# Designing a Binder Against an Nbr1 FW Domain-Containing Protein

The target is the Nbr1 FW domain-containing protein from Meliponini, the stingless bees; the sequence shown may be one domain of it.

Target sequence: MDNVDQHLIHQFSCLGTTDRDDLVKQLQKLLAGSQLNETTAEFFLDMNNWNLQAAICSYFDFESPIQNKFPCMMLVCDSTIGEGESIPPLTKFRKSWHVQNSGTEAWPDGICLQYIGGVQMGACTRVPVPSLGPAEITEVNVDLQSPPNCGTFQSKWRMMVKSTEIFFGNVIWITITVSESGTLAITQQLHQLSTSSSNDAKMC

Starting binder, the first baseline: SIEKLKLAVKFAQRFLLKIFFLDDEEVEEEYFQKRSKFLNYIKKYKNSKDPEAQSLVKKLEKLIKKIEKLIEKKRKRRRKNN

Every structure and every outcome below was computed by a prediction model, not measured, and may not reflect real binding.

## 1. Arg14Phe, Leu17Ile and Phe38Val

Here the swaps Arg14Phe and Leu17Ile in helix 1 and Phe38Val in helix 2 were examined together. Binding to the target was predicted to be diminished by them, so the baseline stayed as it was. Arg14 had hydrogen-bonded to the backbone of target Asp61, Phe62 and Ser64; Phe14 kept only packing, on Asp61 and Phe62. Ile17 still met target Phe70 but lost Ile66, and Val38 hardly reached Met47. A likely reason is that phenylalanine cannot replace arginine's polar contacts, though the trial did not separate the three swaps.

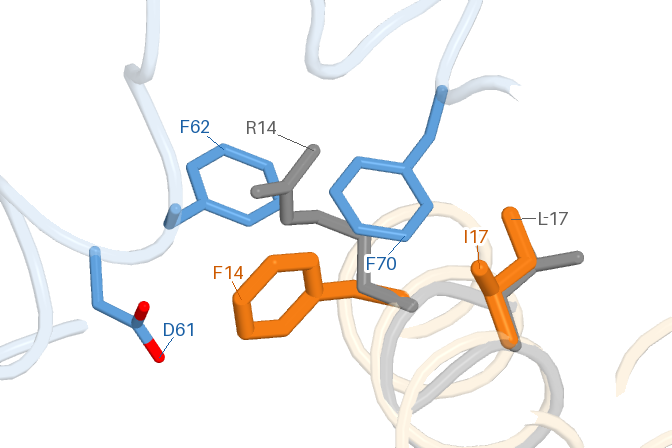
Close-up of Arg14Phe and Leu17Ile near target Asp61, Phe62 and Phe70, with the old side chains in gray, the new ones in orange and the target's residues in blue. Dashes in these pictures mark polar contacts in a single prediction; the text counts only contacts that most of the models share.

## 2. Phe11His, Arg14Glu and Lys18Ser

Affinity of the binder for the target following Phe11His, Arg14Glu and Lys18Ser, all in helix 1, was predicted to decrease greatly with the baseline as reference. The baseline was kept. Phe11 had packed on target Phe43, Phe44, Met47 and Phe62, while Lys18 had formed a salt bridge with target Asp61. The model placed the variant with no confidence, so its new contacts cannot be read. Glu14 probably hurt by bringing negative charge close to Asp61, but the other swaps may have contributed.

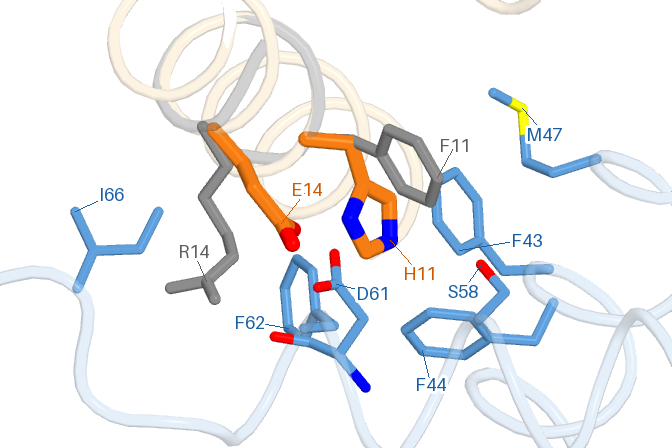
Close-up of Phe11His and Arg14Glu, with target Phe43, Met47, Asp61 and Phe62 among the residues drawn.

## 3. Phe11Leu and Leu17Ile

The variant with Phe11Leu and Leu17Ile, both in helix 1, was predicted to bind more strongly, and it became the new baseline. Leu11 packed on target Phe43 and Phe62 but gave up Phe44 and Met47. Ile17 kept both of its predecessor's partners, Ile66 and Phe70. Elsewhere, the binder's Lys66 in helix 3 gained a salt bridge with target Glu165. The smaller contact set at position 11 does not explain the gain; the new salt bridge might have helped.

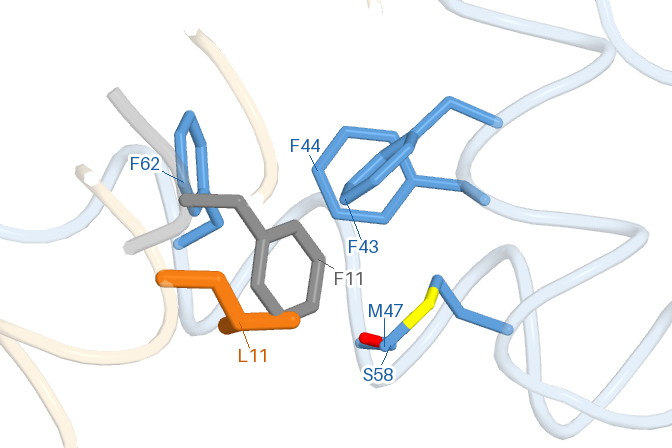
Close-up of Phe11Leu, with target Phe43, Phe44, Met47 and Phe62 among the residues drawn.

## 4. Leu7Ala, Leu11Ile and Phe20Leu

Here three helix 1 swaps, Leu7Ala, Leu11Ile and Phe20Leu, were examined. Binding to the target was predicted to be greatly diminished by them, and the baseline stood. Leu7 had packed on target Thr40, Phe43 and Phe62, and Phe20 on Pro108, Val161, Thr164 and Ile166. No reliable placement came back for the variant. Two of the swaps, Leu7Ala and Phe20Leu, cut nonpolar bulk, which may have weakened the packing, but no single swap can be blamed.

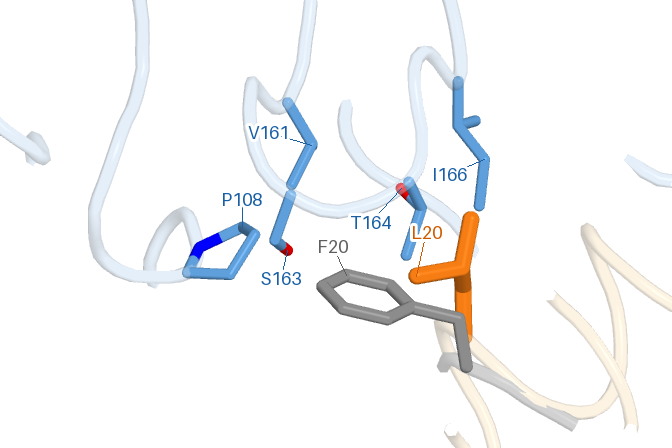
Close-up of Phe20Leu with target Pro108, Val161, Thr164 and Ile166.

## 5. Lys18Arg and Tyr41Ala

Affinity following Lys18Arg in helix 1 and Tyr41Ala in helix 2, with the baseline as reference, was predicted to decrease greatly. The baseline was retained. Lys18 had paired with target Asp61, and Tyr41 had packed on target Phe43. The variant's pose was too uncertain to interpret. Arginine keeps the positive charge at position 18, so the lost aromatic ring at 41 is the more natural suspect, though the two were never tested apart.

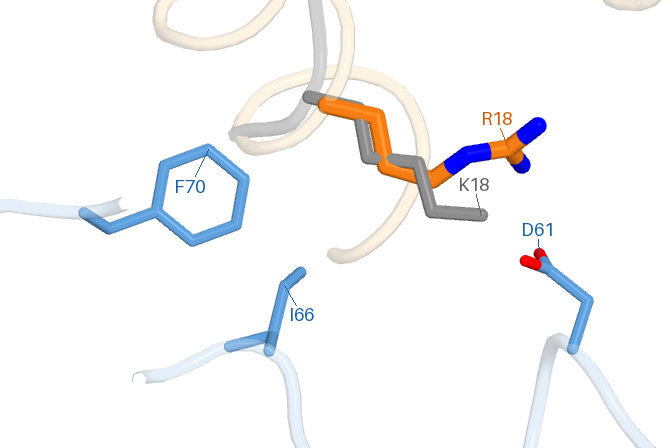
Close-up of Lys18Arg with target Asp61, Ile66 and Phe70.

## 6. Arg14Ile, Lys18Trp and Phe21Gln

The variant carrying Arg14Ile, Lys18Trp and Phe21Gln, all in helix 1, was predicted to bind far less strongly, and the baseline was unchanged. Ile14 lost every hydrogen bond that Arg14 had made. Trp18 touched target Asp61 without a salt bridge. Phe21 had packed on target Phe70, Pro71, Pro108 and Ile166, whereas Gln21 made only slight contact with Lys69. The whole pose also shifted, and Lys66 lost its salt bridge. Removing charge at two positions and an aromatic ring at a third plausibly accounts for much of this.

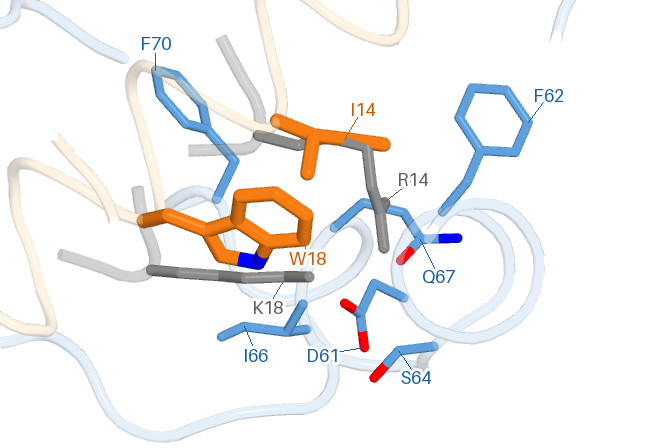
Close-up of Arg14Ile and Lys18Trp, with target Asp61, Phe62, Ser64 and Gln67 among the residues drawn.

## 7. Leu11Phe, Phe20Tyr and Lys66Leu

Here Leu11Phe and Phe20Tyr in helix 1 and Lys66Leu in helix 3 were examined. Binding to the target was predicted to be essentially unaffected by them, and the baseline was not replaced. Phe11 regained target Phe44 and Met47, and Tyr20 held all four of Phe20's partners. Leu66 gave up the salt bridge with target Glu165 and only grazed Ser163 and Thr164. Gains and losses may have offset one another; at position 20, both side chains are aromatic.

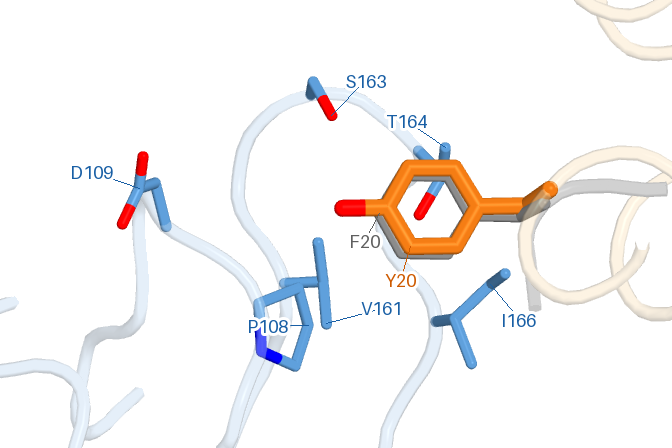
Close-up of Phe20Tyr, with target Pro108, Val161, Thr164 and Ile166 among the residues drawn.

## 8. Lys4Thr and Arg14Gln

Affinity following Lys4Thr and Arg14Gln, both in helix 1, was predicted to decrease greatly relative to the baseline, which was kept. Lys4 had formed a salt bridge with target Glu42; Thr4 only packed on Phe43. Gln14 kept one hydrogen bond, to the backbone of target Phe62, where Arg14 had also reached Asp61 and Ser64. Both swaps removed a positive charge, a probable cost beside acidic Glu42 and Asp61.

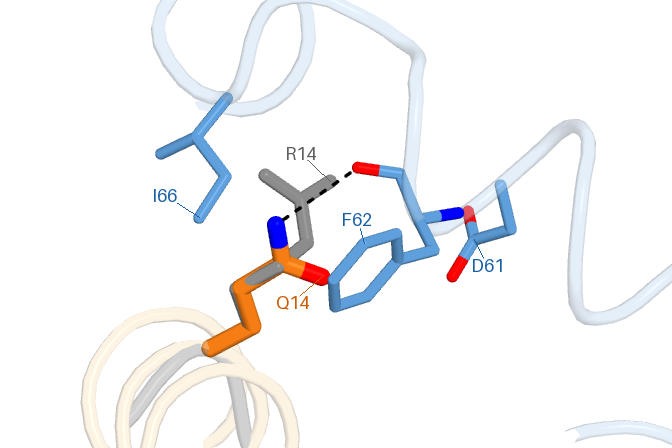
Close-up of Arg14Gln with target Asp61, Phe62 and Ile66.

## 9. Lys10Ala, Glu30Asp and Lys66Leu

The variant with Lys10Ala in helix 1, Glu30Asp in helix 2 and Lys66Leu in helix 3 was predicted to bind more strongly, and it became the new baseline. Ala10 still packed on target Phe62, as Lys10 had. Residue 30 had no steady target contact before or after. Leu66 exchanged the salt bridge with Glu165 for packing on Thr164. The contacts do not clearly explain the gain, but they suggest that neither lysine's charge was essential.

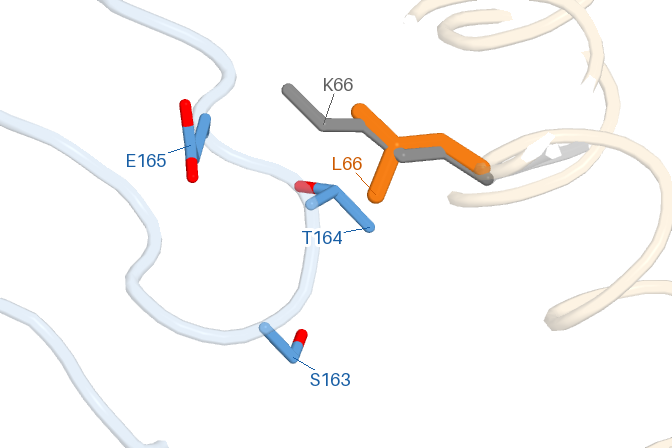
Close-up of Lys66Leu with target Ser163, Thr164 and Glu165.

## 10. Ala8Asp, Phe20Tyr and Lys34Ile

Here Ala8Asp and Phe20Tyr in helix 1 and Lys34Ile in helix 2 were examined. Binding to the target was predicted to be greatly diminished by them, leaving the baseline in place. Ala8 had packed on target Phe43, and Lys34 had packed on Met47 and hydrogen-bonded to Asn48. The variant's placement was not trustworthy. Asp8 put a charge against an aromatic residue, a likely problem. Phe20Tyr is a weaker suspect, having appeared in trial 7 without a net loss.

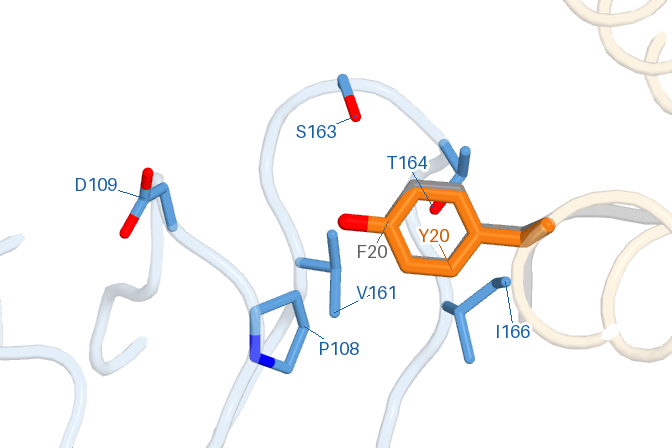
Close-up of Phe20Tyr, with target Pro108, Asp109, Val161 and Ile166 among the residues drawn.

## 11. Glu25Pro and Arg77Glu

Affinity following Glu25Pro in helix 2 and Arg77Glu in helix 3, with the baseline as reference, was predicted to be maintained. The baseline was not changed. Neither position had a steady target contact before or after, which fits the flat result even though one swap reversed a charge.

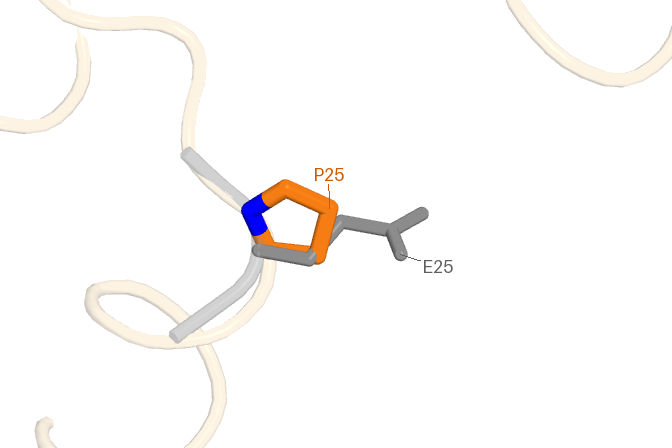
Close-up of Glu25Pro, with no target residue near enough to be drawn.

## 12. Ile2Thr, Arg77Glu and Lys80Ala

The variant with Ile2Thr in helix 1 and Arg77Glu and Lys80Ala in helix 3 was predicted to bind about as strongly, and the baseline remained. All three residues lacked steady target contacts in both versions, so altering their polarity or charge apparently mattered little.

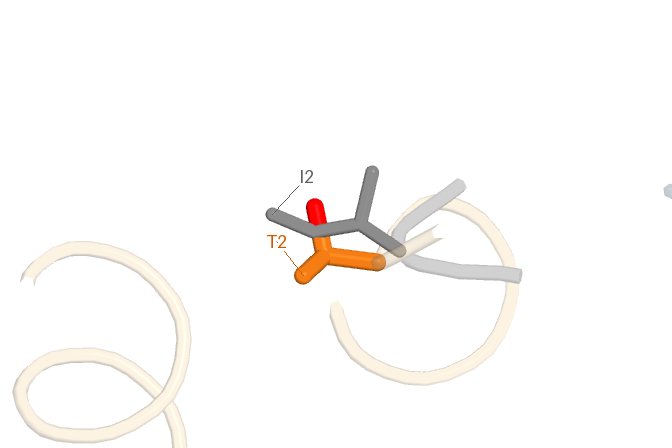
Close-up of Ile2Thr, with no target residue near enough to be drawn.

## 13. Leu7Thr, Lys37Arg and Phe38Ile

Here Leu7Thr in helix 1 and Lys37Arg and Phe38Ile in helix 2 were examined. Binding to the target was predicted to be greatly diminished by them, and the baseline was kept. Thr7 lost target Thr40 but touched Phe43 and Phe44. Arg37 still hydrogen-bonded to the backbone of Asp46 and gained Asn49, yet lost its salt bridge with Asp46. Ile38 still packed on Met47. The lost salt bridge and a more polar residue 7 may have contributed, in shares that cannot be told.

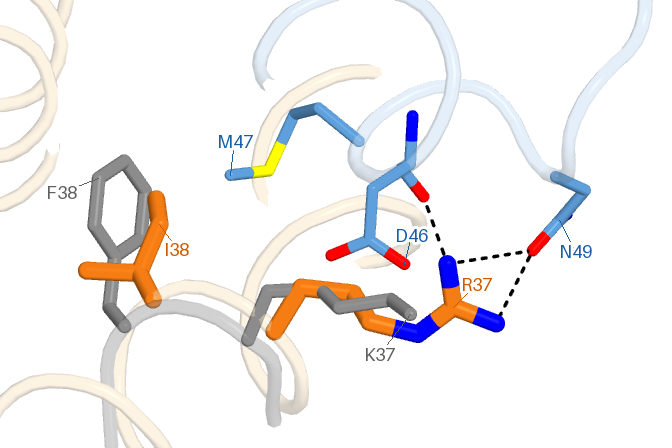
Close-up of Lys37Arg and Phe38Ile with target Asp46, Met47 and Asn49.

## 14. Leu11Asn, Leu16Ser and Ile17Val

Affinity following Leu11Asn, Leu16Ser and Ile17Val, all in helix 1, was predicted to decrease greatly against the baseline, which stood. Leu11 had packed on target Phe43, Met47 and Phe62, Leu16 on Ile166, and Ile17 on Ile66, Phe70 and Ile166. No dependable pose emerged. Polar side chains at 11 and 16 probably suited these nonpolar surroundings poorly; Ile17Val was the milder change.

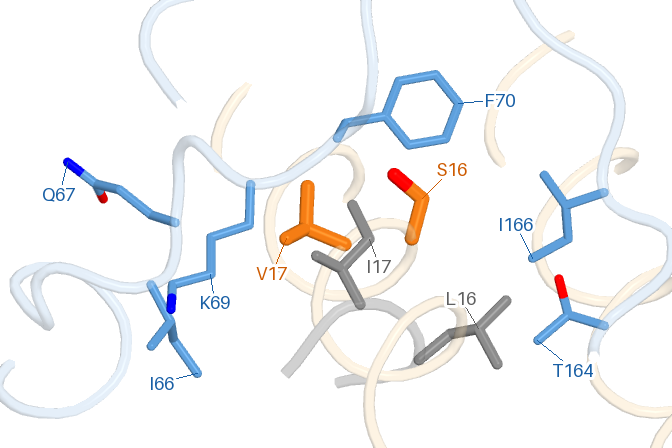
Close-up of Ile17Val and Leu16Ser, with target Ile66, Phe70, Thr164 and Ile166 among the residues drawn.

## 15. Ala8Ser, Ala10Thr and Lys34Arg

The variant with Ala8Ser and Ala10Thr in helix 1 and Lys34Arg in helix 2 was predicted to bind far less strongly, so the baseline was retained. All three new residues kept their predecessors' target partners: Phe43, Phe62, and Met47 with Asn48. Elsewhere, Leu22 lost target Lys69 and Leu66 lost Thr164. These modest changes do not explain so large a drop.

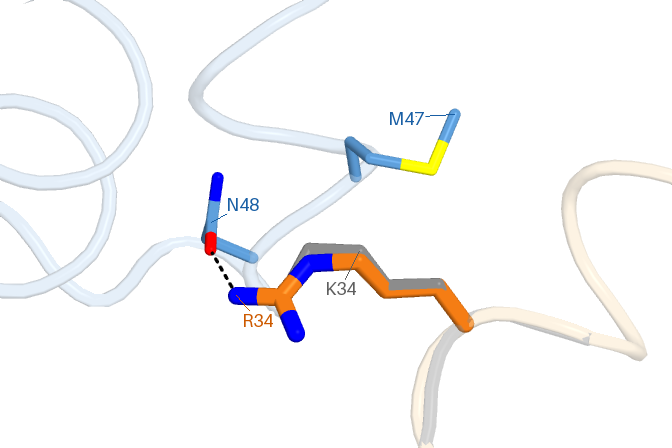
Close-up of Lys34Arg with target Met47 and Asn48.

## The final design

The overall best was the baseline set in trial 9, carrying Lys10Ala, Phe11Leu, Leu17Ile, Glu30Asp and Lys66Leu. It was predicted to bind far better than the starting binder.

Final binder: SIEKLKLAVALAQRFLIKIFFLDDEEVEEDYFQKRSKFLNYIKKYKNSKDPEAQSLVKKLEKLIKLIEKLIEKKRKRRRKNN

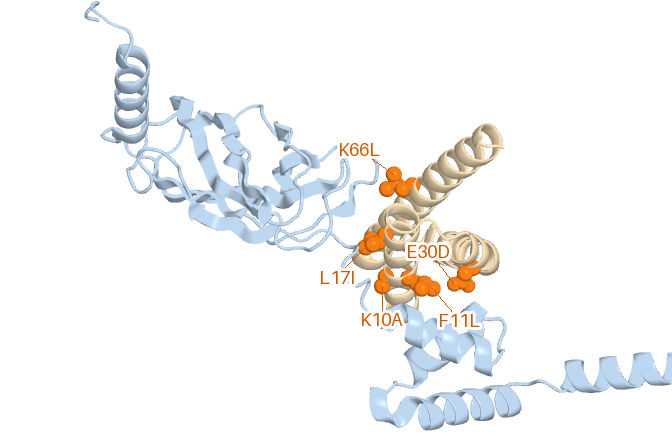
The whole final complex, with the target in pale blue, the binder in pale orange and the side chains that differ from the start as orange spheres.

## What this target wants from a binder

The predictions favored a helix 1 with a nonpolar face and a few well-placed positive charges. Leu7, Leu11, Leu16 and Ile17 supplied the nonpolar bulk against target Phe43, Phe62, Ile66, Phe70 and Ile166. Position 11 accepted leucine or phenylalanine, while histidine, isoleucine and asparagine appeared only in losing combinations. Aromatic residues were favored at 20 and 21; tyrosine also served at 20 in one trial.

Arg14 was the most consistent lesson: phenylalanine, glutamate, isoleucine and glutamine all accompanied predicted losses, though never alone. Lysines at 4, 18 and 37 faced target Glu42, Asp61 and Asp46, and their positive charge looked worth keeping. Even arginine at 18 or 37 came with a predicted loss, always beside other swaps.

In helix 2, the predictions favored keeping Lys34, Phe38 and Tyr41. Small alanines suited 8 and 10, whereas Leu66 could replace a lysine. Positions 2, 25, 77 and 80, away from the target, tolerated change. What to avoid, on this evidence, is negative charge near target Asp61, polar residues in the nonpolar face of helix 1, and loss of the basic residues that meet the target's acids.